A tryptophan on a loop marks one edge of this binding site, much of which is helical and mixes charged side chains with hydrophobic ones. The target is a DUF433 domain-containing protein from Halobacteria, and the binder is a nanobody.

Target sequence: MSSPEVVRTPDVLDGEPRLAETDISVLEVWSYVRELEWSHTETACHLSVSEPQIRAAVDYCEANPEEIAAVQEARRDREAAMAADLDV

Starting nanobody: QVQLVESGGGLVQAGDSLRLSCAASGRTAGLQATAWFRQAPGKEREFVAAITLSVDSTYYADSVRGRFTISKDNAKNTVNLRMNSLKSEDTAIYYCAAAPFYYYSSIVSSSNYHYWGQGTQVTVSS

Predicted complex (target, then binder):
């Protein structure tokens, strides 16, 4: 039984799903592969991780669309709440 | 796959206003943040302002806060920097930059931005 390649930890990236043992959000991987249309190889090289890790992140996003939508909404809420600190 | 083109630079007097525009073309739907950086001769490139696509949150360097305003126009795929009360120390090449992803803690870092324009010169004479 293999360890999960995608994990969530409350104190890391505000609990966003991330590649295990990294601070890389699955949303970052998604943006490179699906939005920029980078290959898995290019993305792995850029992020200094393995191609299986890239595939795991992409597969996670595709398998969990409601969770990913909720994560994106939580990011928006946190940014709106924190914007006042930087505007000072 | 994304091209950024700045416009609106020029020579102005201290106290004047300028409006810079950054037009994005190509696969822009994946962009999540756009920023302006500037670089004066002999200095390192520095952050000026950024805007996020998710909540239109805006971020400003202390040196420009209250004088510059960043905004976006989704219909034209442009991000604009209105610069009021210009000073001679604002003289620099201004670069538009964009990123397909960002972390909150890295929005001001030039290393976060994947796409860059060629720059537009702003010169403020006293």
């Amino acid at each position: 039984m293999s360890s999960p390649e995608v994990v969530r930890t409350p104190d890391v990236l505000d609990g966003e799903p991330r590649l295990a043992e990294t601070d890389i959000s699955v949303l970052e991987v998604w943006s490179y592969v699906r939005e920029l249309e980078w290959s898995h190889t290019e993305t792995a090289c850029h992020l200094s991780v393995s191609e299986p890790q890239i595939r795991a992140a992409v597969d996670y996003c595709e398998a969990n669309p409601e969770e990913i939508a909720a994560v994106q909404e939580a990011r928006r809420d946190r940014e709106a709440a924190m914007a006042a600190d930087l505007d000072v | 796959q994304v091209q950024l083109v700045e416009s609106g630079g020029g020579l102005v007097q201290a106290g004047d206003s300028l409006r810079l525009s950054c037009a994005a073309s190509g696969r822009t739907a994946g962009l999540q943040a756009t920023a302006w950086f500037r670089q004066a001769p002999g200095k390192e490139r520095e952050f000026v302002a950024a805007i996020t696509l998710s909540v239109d949150s805006t971020y400003y360097a202390d040196s420009v806060r209250g004088r510059f305003t960043i905004s976006k126009d989704n219909a034209k795929n442009t991000v604009n920097l209105r610069m009021n009360s210009l000073k001679s120390e604002d003289t620099a090449i201004y670069y538009c930059a964009a990123a397909p992803f960002y972390y909150y803690s890295s929005i001001v870092s030039s290393s976060n931005y994947h796409y860059w324009g060629q720059g537009t010169q702003v010169t403020v004479s006293s």

All structures and effects on binding described here are computed, not measured. Residues are numbered sequentially along each chain, not by an antibody scheme. Each step makes one or more swaps in the reference, the best design so far, and is judged against it.

## Step 1: CDR1 and CDR2

Is predicted binding lost with A29→M/S54→I? No, it is about the same.

Position 29 in CDR1 has no steady contact with the target as either alanine or methionine. In CDR2, isoleucine rests against the target's R76 just as serine does, so the extra hydrophobic bulk finds no new partner. The binder's H114 picks up a contact with target H46, without evident benefit. The starting design remains the reference.

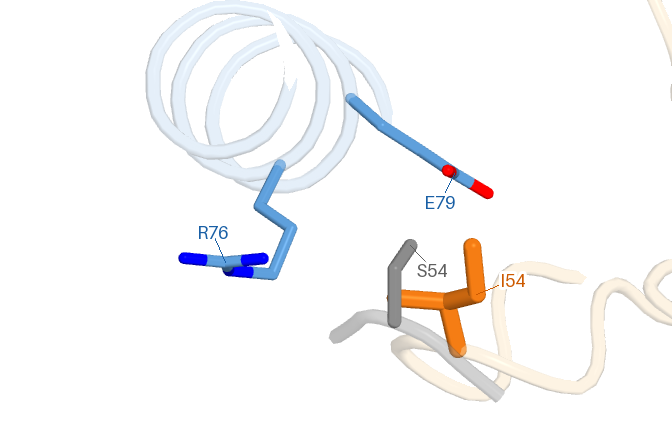
S54→I beside target R76 and E79, with the old side chain in gray, the new one in orange and target residues in blue. Each close-up shows one of several predicted models, with close polar atoms joined by dashes; a bond that most other predictions lack is treated as absent in the text.

## Step 2: A charge in CDR2

What would you expect T58→E to do to the strength of binding? Probably nothing, according to the prediction.

Neither threonine nor glutamate at this position engages the target steadily, which may be why the added charge is tolerated. Binder H114 again meets target H46, and the reference is unchanged.

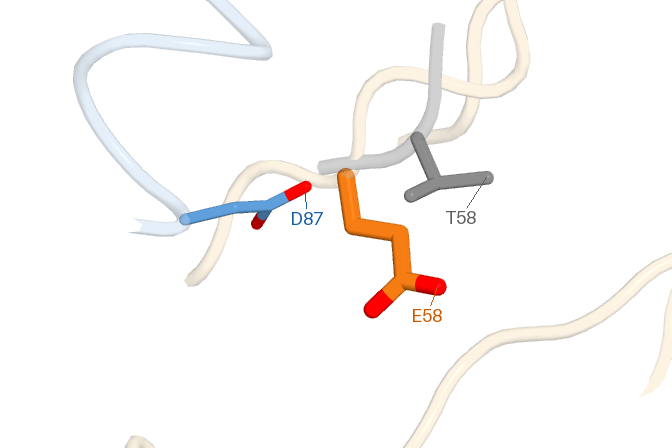
T58→E, shown with target D87.

## Step 3: Positions 55 and 102

How does predicted affinity change with V55→I/Y102→L? It falls.

In the reference, the binder's V55 lies against target R76 and E79. Y102 in CDR3 also touches E79 and hydrogen-bonds to it, while its backbone bonds to target R75. The variant cannot be placed confidently on the target. Leucine lacks tyrosine's ring and hydroxyl, and isoleucine may crowd the helix, so either swap could be responsible. Neither is kept.

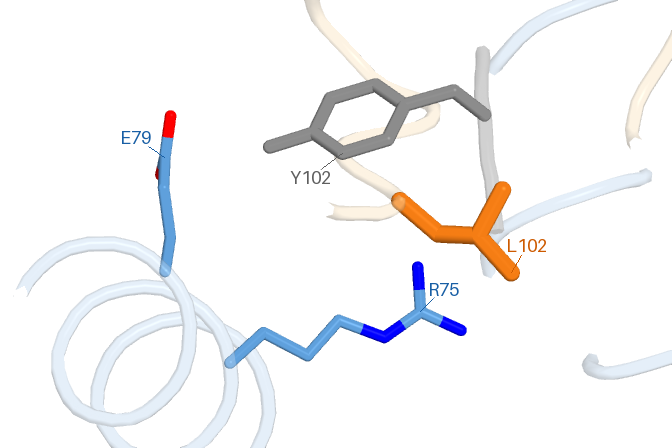
Y102→L with target R75 and E79.

## Step 4: Two leucines in CDR3

Does modelled binding suffer with Y104→L/Y115→L? No, it gains a great deal.

Binder Y104 lies against target M82 and L86, whereas leucine there meets E79 and M82. Position 115 touches target L36 with either side chain. Elsewhere, binder P100 gains a contact with target E35, and binder Y59 loses its contact with target L86. Smaller hydrophobic side chains may let CDR3 settle more comfortably against the helices, although the gain cannot be assigned to one swap. Both enter the new reference.

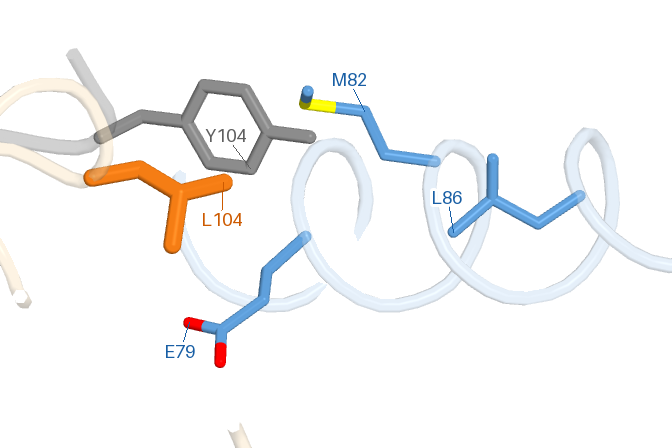
Y104→L among target E79, M82 and L86.

## Step 5: The hydroxyl at 103

What should Y103→F do to predicted binding, if anything? It weakens it greatly.

Y103 in CDR3 nestles against target L13, S25 and E28, hydrogen-bonding to E28 and to the backbone of D23 and S25. Phenylalanine makes none of these bonds and instead contacts target L13, E16 and R75. Since only a hydroxyl has been removed, that group probably fixes the ring in its polar niche. The reference keeps Y103.

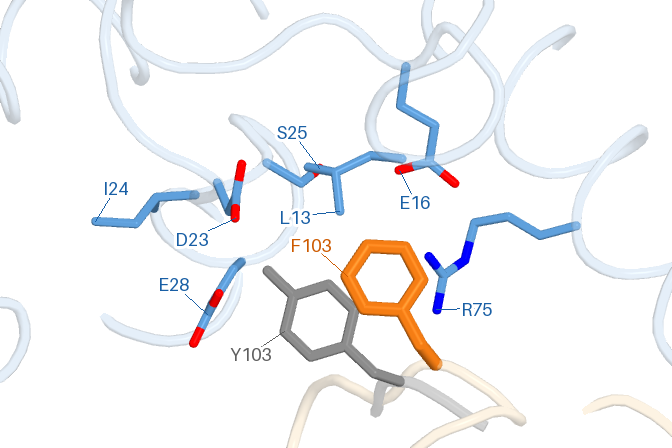
Y103→F with target L13, E16, D23, S25, E28 and R75.

## Step 6: Methionine at 101

What happens to predicted affinity with F101→M? It drops sharply.

F101 in CDR3 spans two parts of the target, touching S25, L27 and E28 in one and R75 in the other. With methionine, no reliable binding arrangement emerges. Hydrophobic character alone seems insufficient here: a flexible chain probably cannot replace a broad, rigid ring. F101 stays.

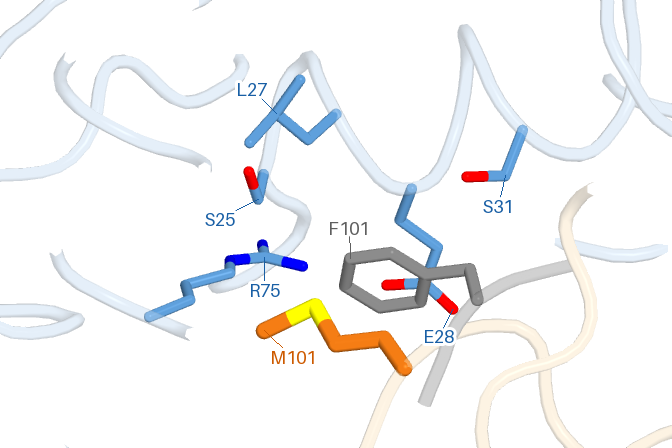
F101→M with target S25, L27, E28, S31 and R75.

## Step 7: Arginine at 52

Is computed binding lost with T52→R? Yes, it declines steeply.

T52 in CDR2 sits against target E79 and hydrogen-bonds to it. Arginine might seem a natural partner for that glutamate, but the variant's position on the target becomes uncertain. A likely reason is that short threonine already reaches E79, leaving little room for a much longer side chain. The swap is dropped.

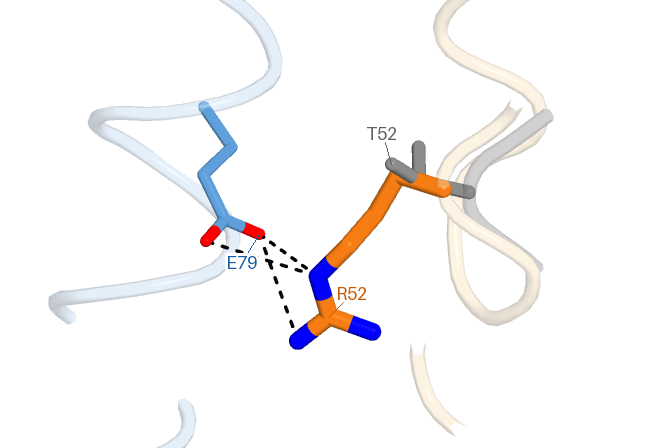
T52→R beside target E79.

## Step 8: Leucine at 103

What effect on binding would you expect from Y103→L? The prediction is a severe weakening.

Of the tyrosine's target partners, leucine keeps only L13. The hydrogen bonds to target D23, S25 and E28 disappear, and binder P100 loses touch with target E35. As with phenylalanine, a nonpolar side chain appears to satisfy only the hydrophobic part of this niche. The reference stands.

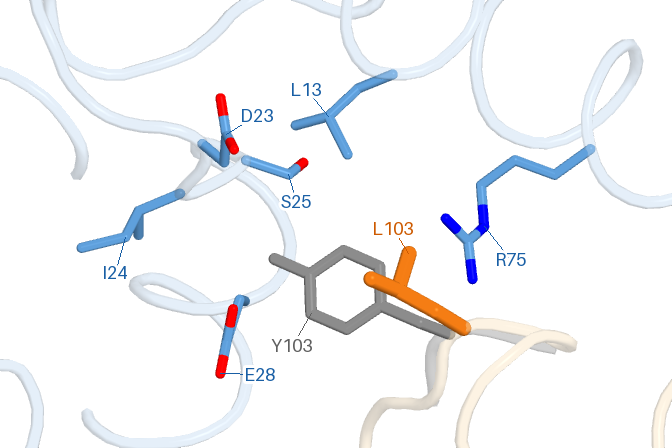
Y103→L with target L13, D23, S25 and E28.

## Step 9: Positions 27 and 101

How does predicted affinity respond to R27→W/F101→D? It falls a long way.

R27 in CDR1 forms a salt bridge with target E37 and a hydrogen bond to the backbone of target R34. Tryptophan cannot supply that charge, and aspartate at 101 puts an acid where a ring lay against target L27 and E28. The variant has no dependable docked structure. Both swaps could contribute, and neither is carried forward.

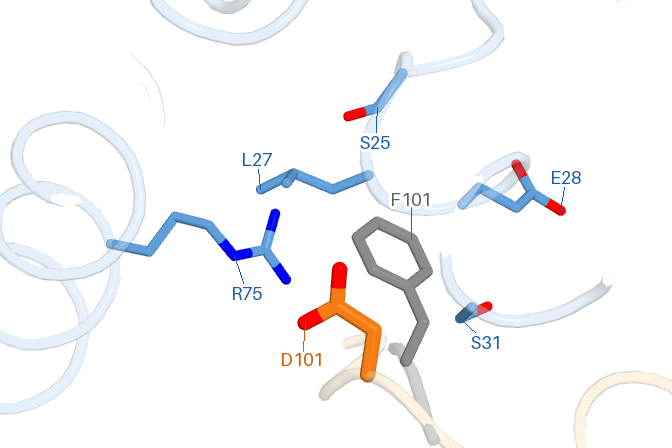
F101→D, overlaid on the reference's pose, with target S25, L27, E28 and R75.

## Step 10: Tyrosine at 100

Does P100→Y cost any predicted binding? No, binding improves.

In CDR3, proline touches target S31, E35 and L36, while tyrosine touches E35 and L36. Hydrogen bonds also vanish elsewhere, from binder R27, S57 and H114 to target R34, E79 and H46 respectively. These contacts do not explain the gain, though a broader side chain or a less constrained backbone might. Y100 joins the reference.

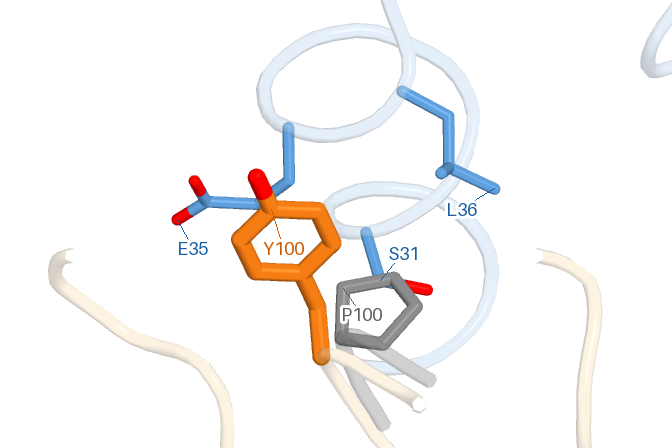
P100→Y with target S31, E35 and L36.

## Step 11: Leucine at 55

What would you expect V55→L to do to binding strength? It is predicted to weaken it greatly.

Both side chains meet target R76, E79 and A80, so the visible differences lie elsewhere. Binder S57 gains a hydrogen bond to target E79, but binder S54 and F101 part from target R76 and S25 respectively, and binder Y103 loses its bond to the target's D23 backbone. The longer leucine may nudge the whole nanobody out of register. V55 is retained.

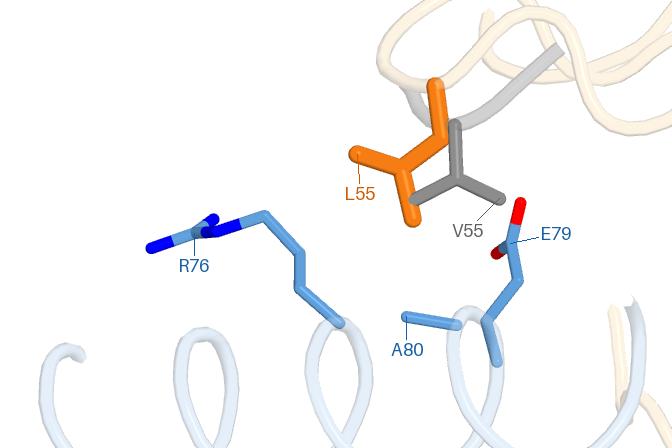
V55→L against target R76, E79 and A80.

## Step 12: Neighbouring rings in CDR3

What change in predicted affinity follows F101→M/Y102→Q? A large fall.

The swaps remove the ring lying between target L27 and R75 and the ring resting on target E79, and no trustworthy complex results. F101→M is damaging by itself in step 6, so this says little about glutamine at 102. The reference keeps both rings.

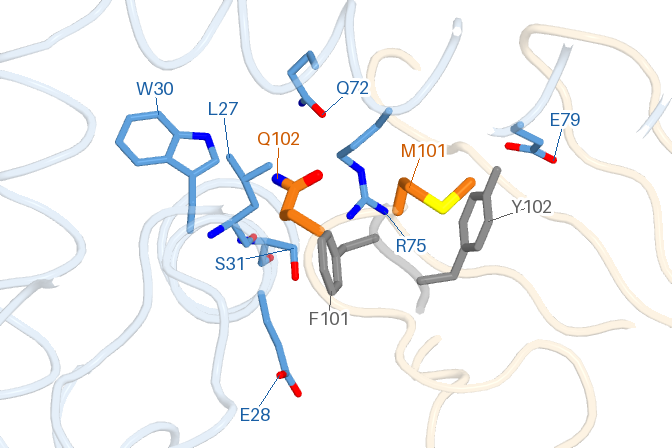
F101→M/Y102→Q, overlaid on the reference's pose, with target L27, E28, R75 and E79.

## Step 13: Positions 103 and 104

Is modelled binding lost with Y103→Q/L104→Y? Yes, it declines heavily.

Glutamine at 103 only grazes target L13 and R75, reproducing none of tyrosine's hydrogen bonds. Position 104 keeps target E79 and M82 as partners. The contacts point toward 103, where polarity without the ring's reach may be inadequate, but restoring Y104 also undoes part of step 4. Both swaps are discarded.

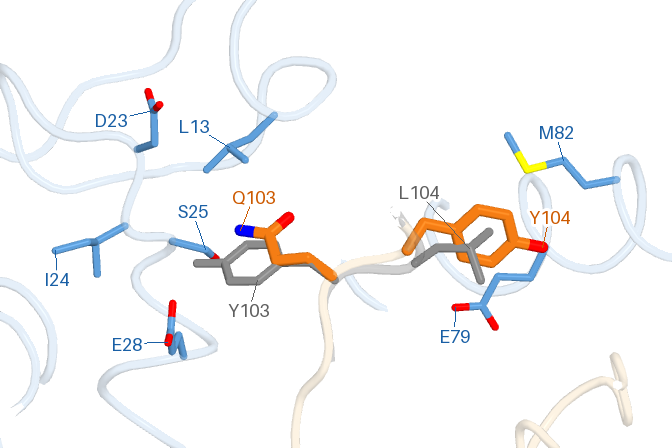
Y103→Q/L104→Y with target L13, D23, S25, E28, E79 and M82.

## Step 14: Positions 57 and 103

What is S57→Y/Y103→H likely to do to binding? In the prediction, it weakens it severely.

S57 in CDR2 only brushes target E79 and A83, whereas tyrosine lies against both and against A80. Histidine at 103, however, retains just a faint contact with target E28 and is probably too short to bond as tyrosine does. Among other shifts, binder V55 loses target E79. Any benefit from Y57 cannot be separated out, and the reference is unchanged.

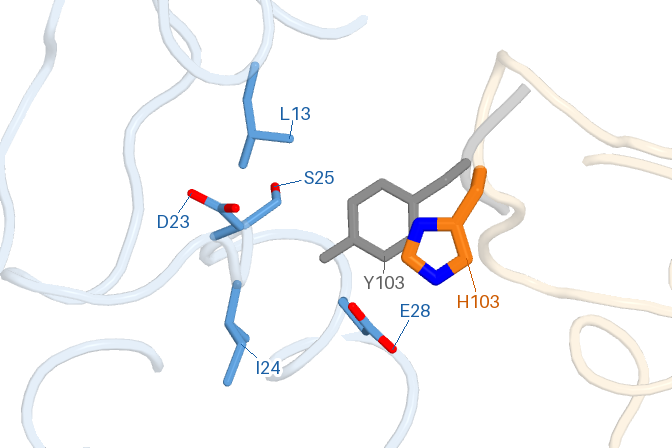
Y103→H with target L13, D23, I24, S25 and E28.

## Step 15: Positions 57 and 101

Where does predicted affinity go with S57→V/F101→R? Far down.

The variant has no convincing placement on the target. Arginine at 101 could in principle pair with target E28, but it would also bring a positive charge close to target R75 and hydrophobic L27. Valine replaces a serine that makes only light contact, and its own effect is unknown. Neither swap is kept.

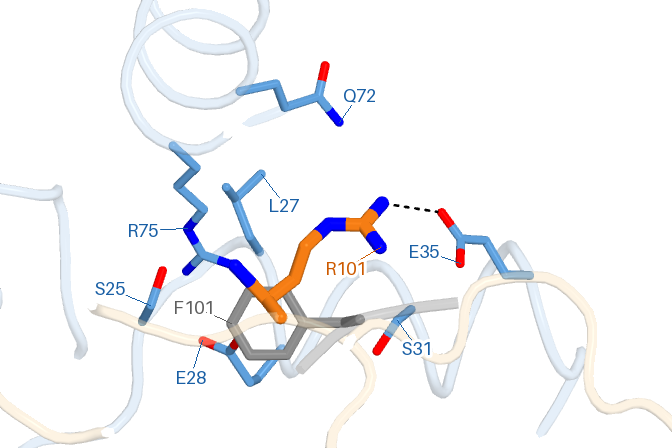
F101→R with target S25, L27, E28 and R75.

## Step 16: Polar side chains at 101 and 102

Does computed binding decline with F101→Q/Y102→E? Yes, by a wide margin.

Glutamine gives up the aromatic surface that meets target L27 and R75, and glutamate brings a negative charge to a position that contacts target E79. Lost packing and charge repulsion are both plausible, but the complex is too uncertain to tell them apart. The reference holds.

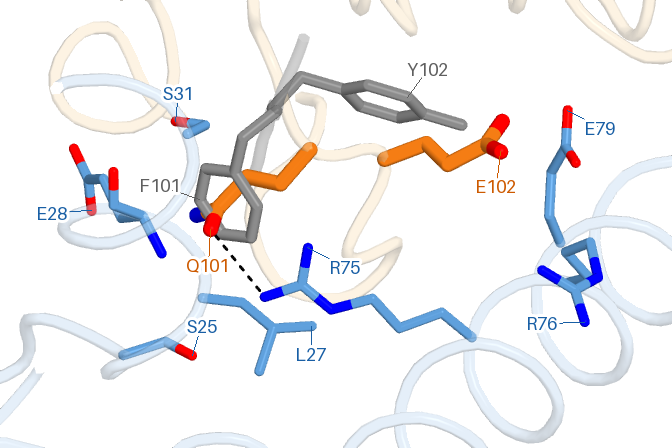
F101→Q/Y102→E with target L27, E28, R75, R76 and E79.

## Step 17: Two swaps in CDR2

What would you expect of binding after S54→E/Y59→S? It is predicted to strengthen.

Glutamate at 54 keeps serine's contact with target R76 and adds a salt bridge to it. Binder Y59 only skims target E79, and serine there has no steady contact. Binder S57 also regains its hydrogen bond to E79. The salt bridge is an attractive explanation, given that the pair containing isoleucine at 54 changes little in step 1, but neither swap is tested alone. Both are carried forward.

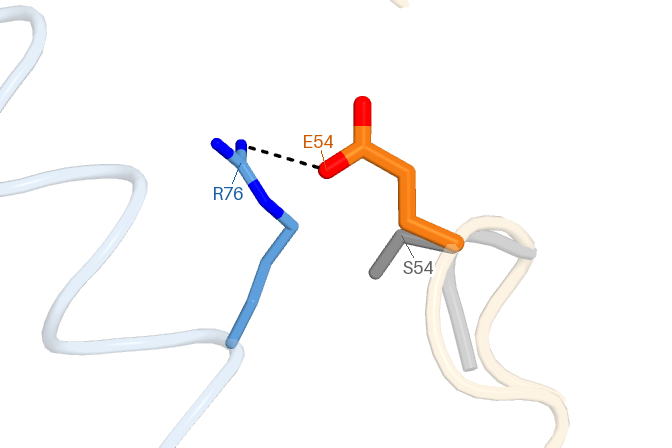
S54→E beside target R76.

## Step 18: Positions 27 and 100

How does R27→L/Y100→N alter predicted affinity? It lowers it drastically.

In this reference, binder R27 lies against target E35, forming a salt bridge with it and a hydrogen bond to its backbone. Binder Y100 covers target E35 and L36. Leucine removes the charge and asparagine the ring, probably loosening the hold on the same helix end, and the variant cannot be docked with confidence. The share of each swap is unknown, and both are dropped.

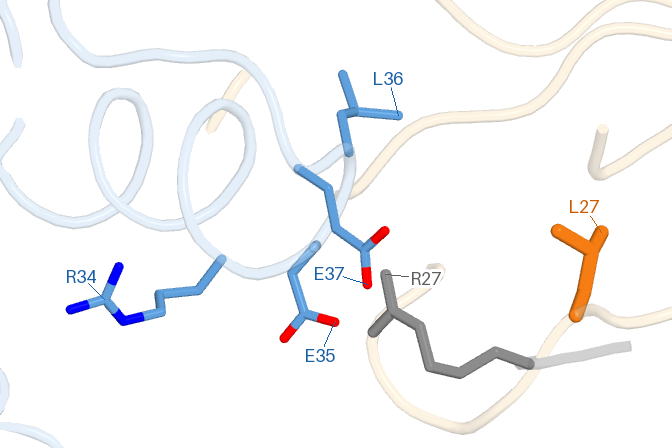
R27→L, overlaid on the reference's pose, with target R34, E35, L36 and E37.

## What the predictions favor

The best design is the reference from step 17. It carries S54→E/Y59→S/P100→Y/Y104→L/Y115→L, has a confidently modelled interface and is predicted to bind far better than the start.

Final nanobody: QVQLVESGGGLVQAGDSLRLSCAASGRTAGLQATAWFRQAPGKEREFVAAITLEVDSTSYADSVRGRFTISKDNAKNTVNLRMNSLKSEDTAIYYCAAAYFYYLSSIVSSSNYHLWGQGTQVTVSS

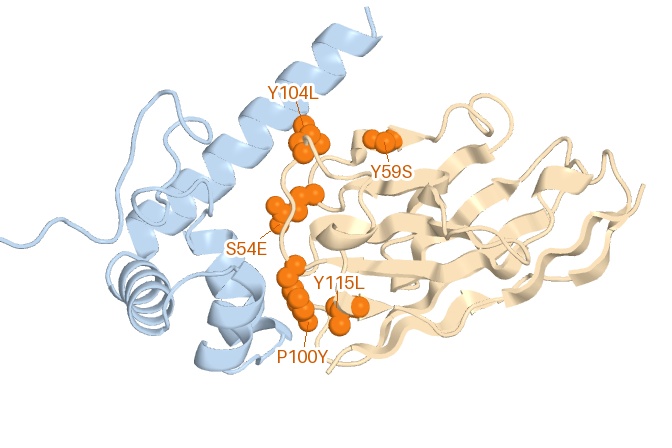
The final complex, with the target in pale blue, the binder in pale orange and side chains that differ from the start as orange spheres.

The predictions favor an aromatic core in CDR3. Binder F101 bridges target L27, E28 and R75, while Y103 appears to need both ring and hydroxyl to engage target D23, S25 and E28. Every variant that replaces either fares far worse. Binder Y102, against target E79, also seems worth keeping, though it is never changed alone.

In CDR2, the predictions favor compact side chains facing the target's R76 to A80 stretch: threonine at 52 and valine at 55. Around this core, they favor tyrosine at binder position 100 and, as pairs, leucines at 104 and 115 and glutamate at 54 with serine at 59. Complementary charges appear to suit the flanks, with binder E54 facing target R76 and binder R27 facing target E35. The changes to avoid are removing the core rings, stripping the hydroxyl from 103, and lengthening the side chains at 52 or 55, even when the new charge looks complementary or the swap looks conservative.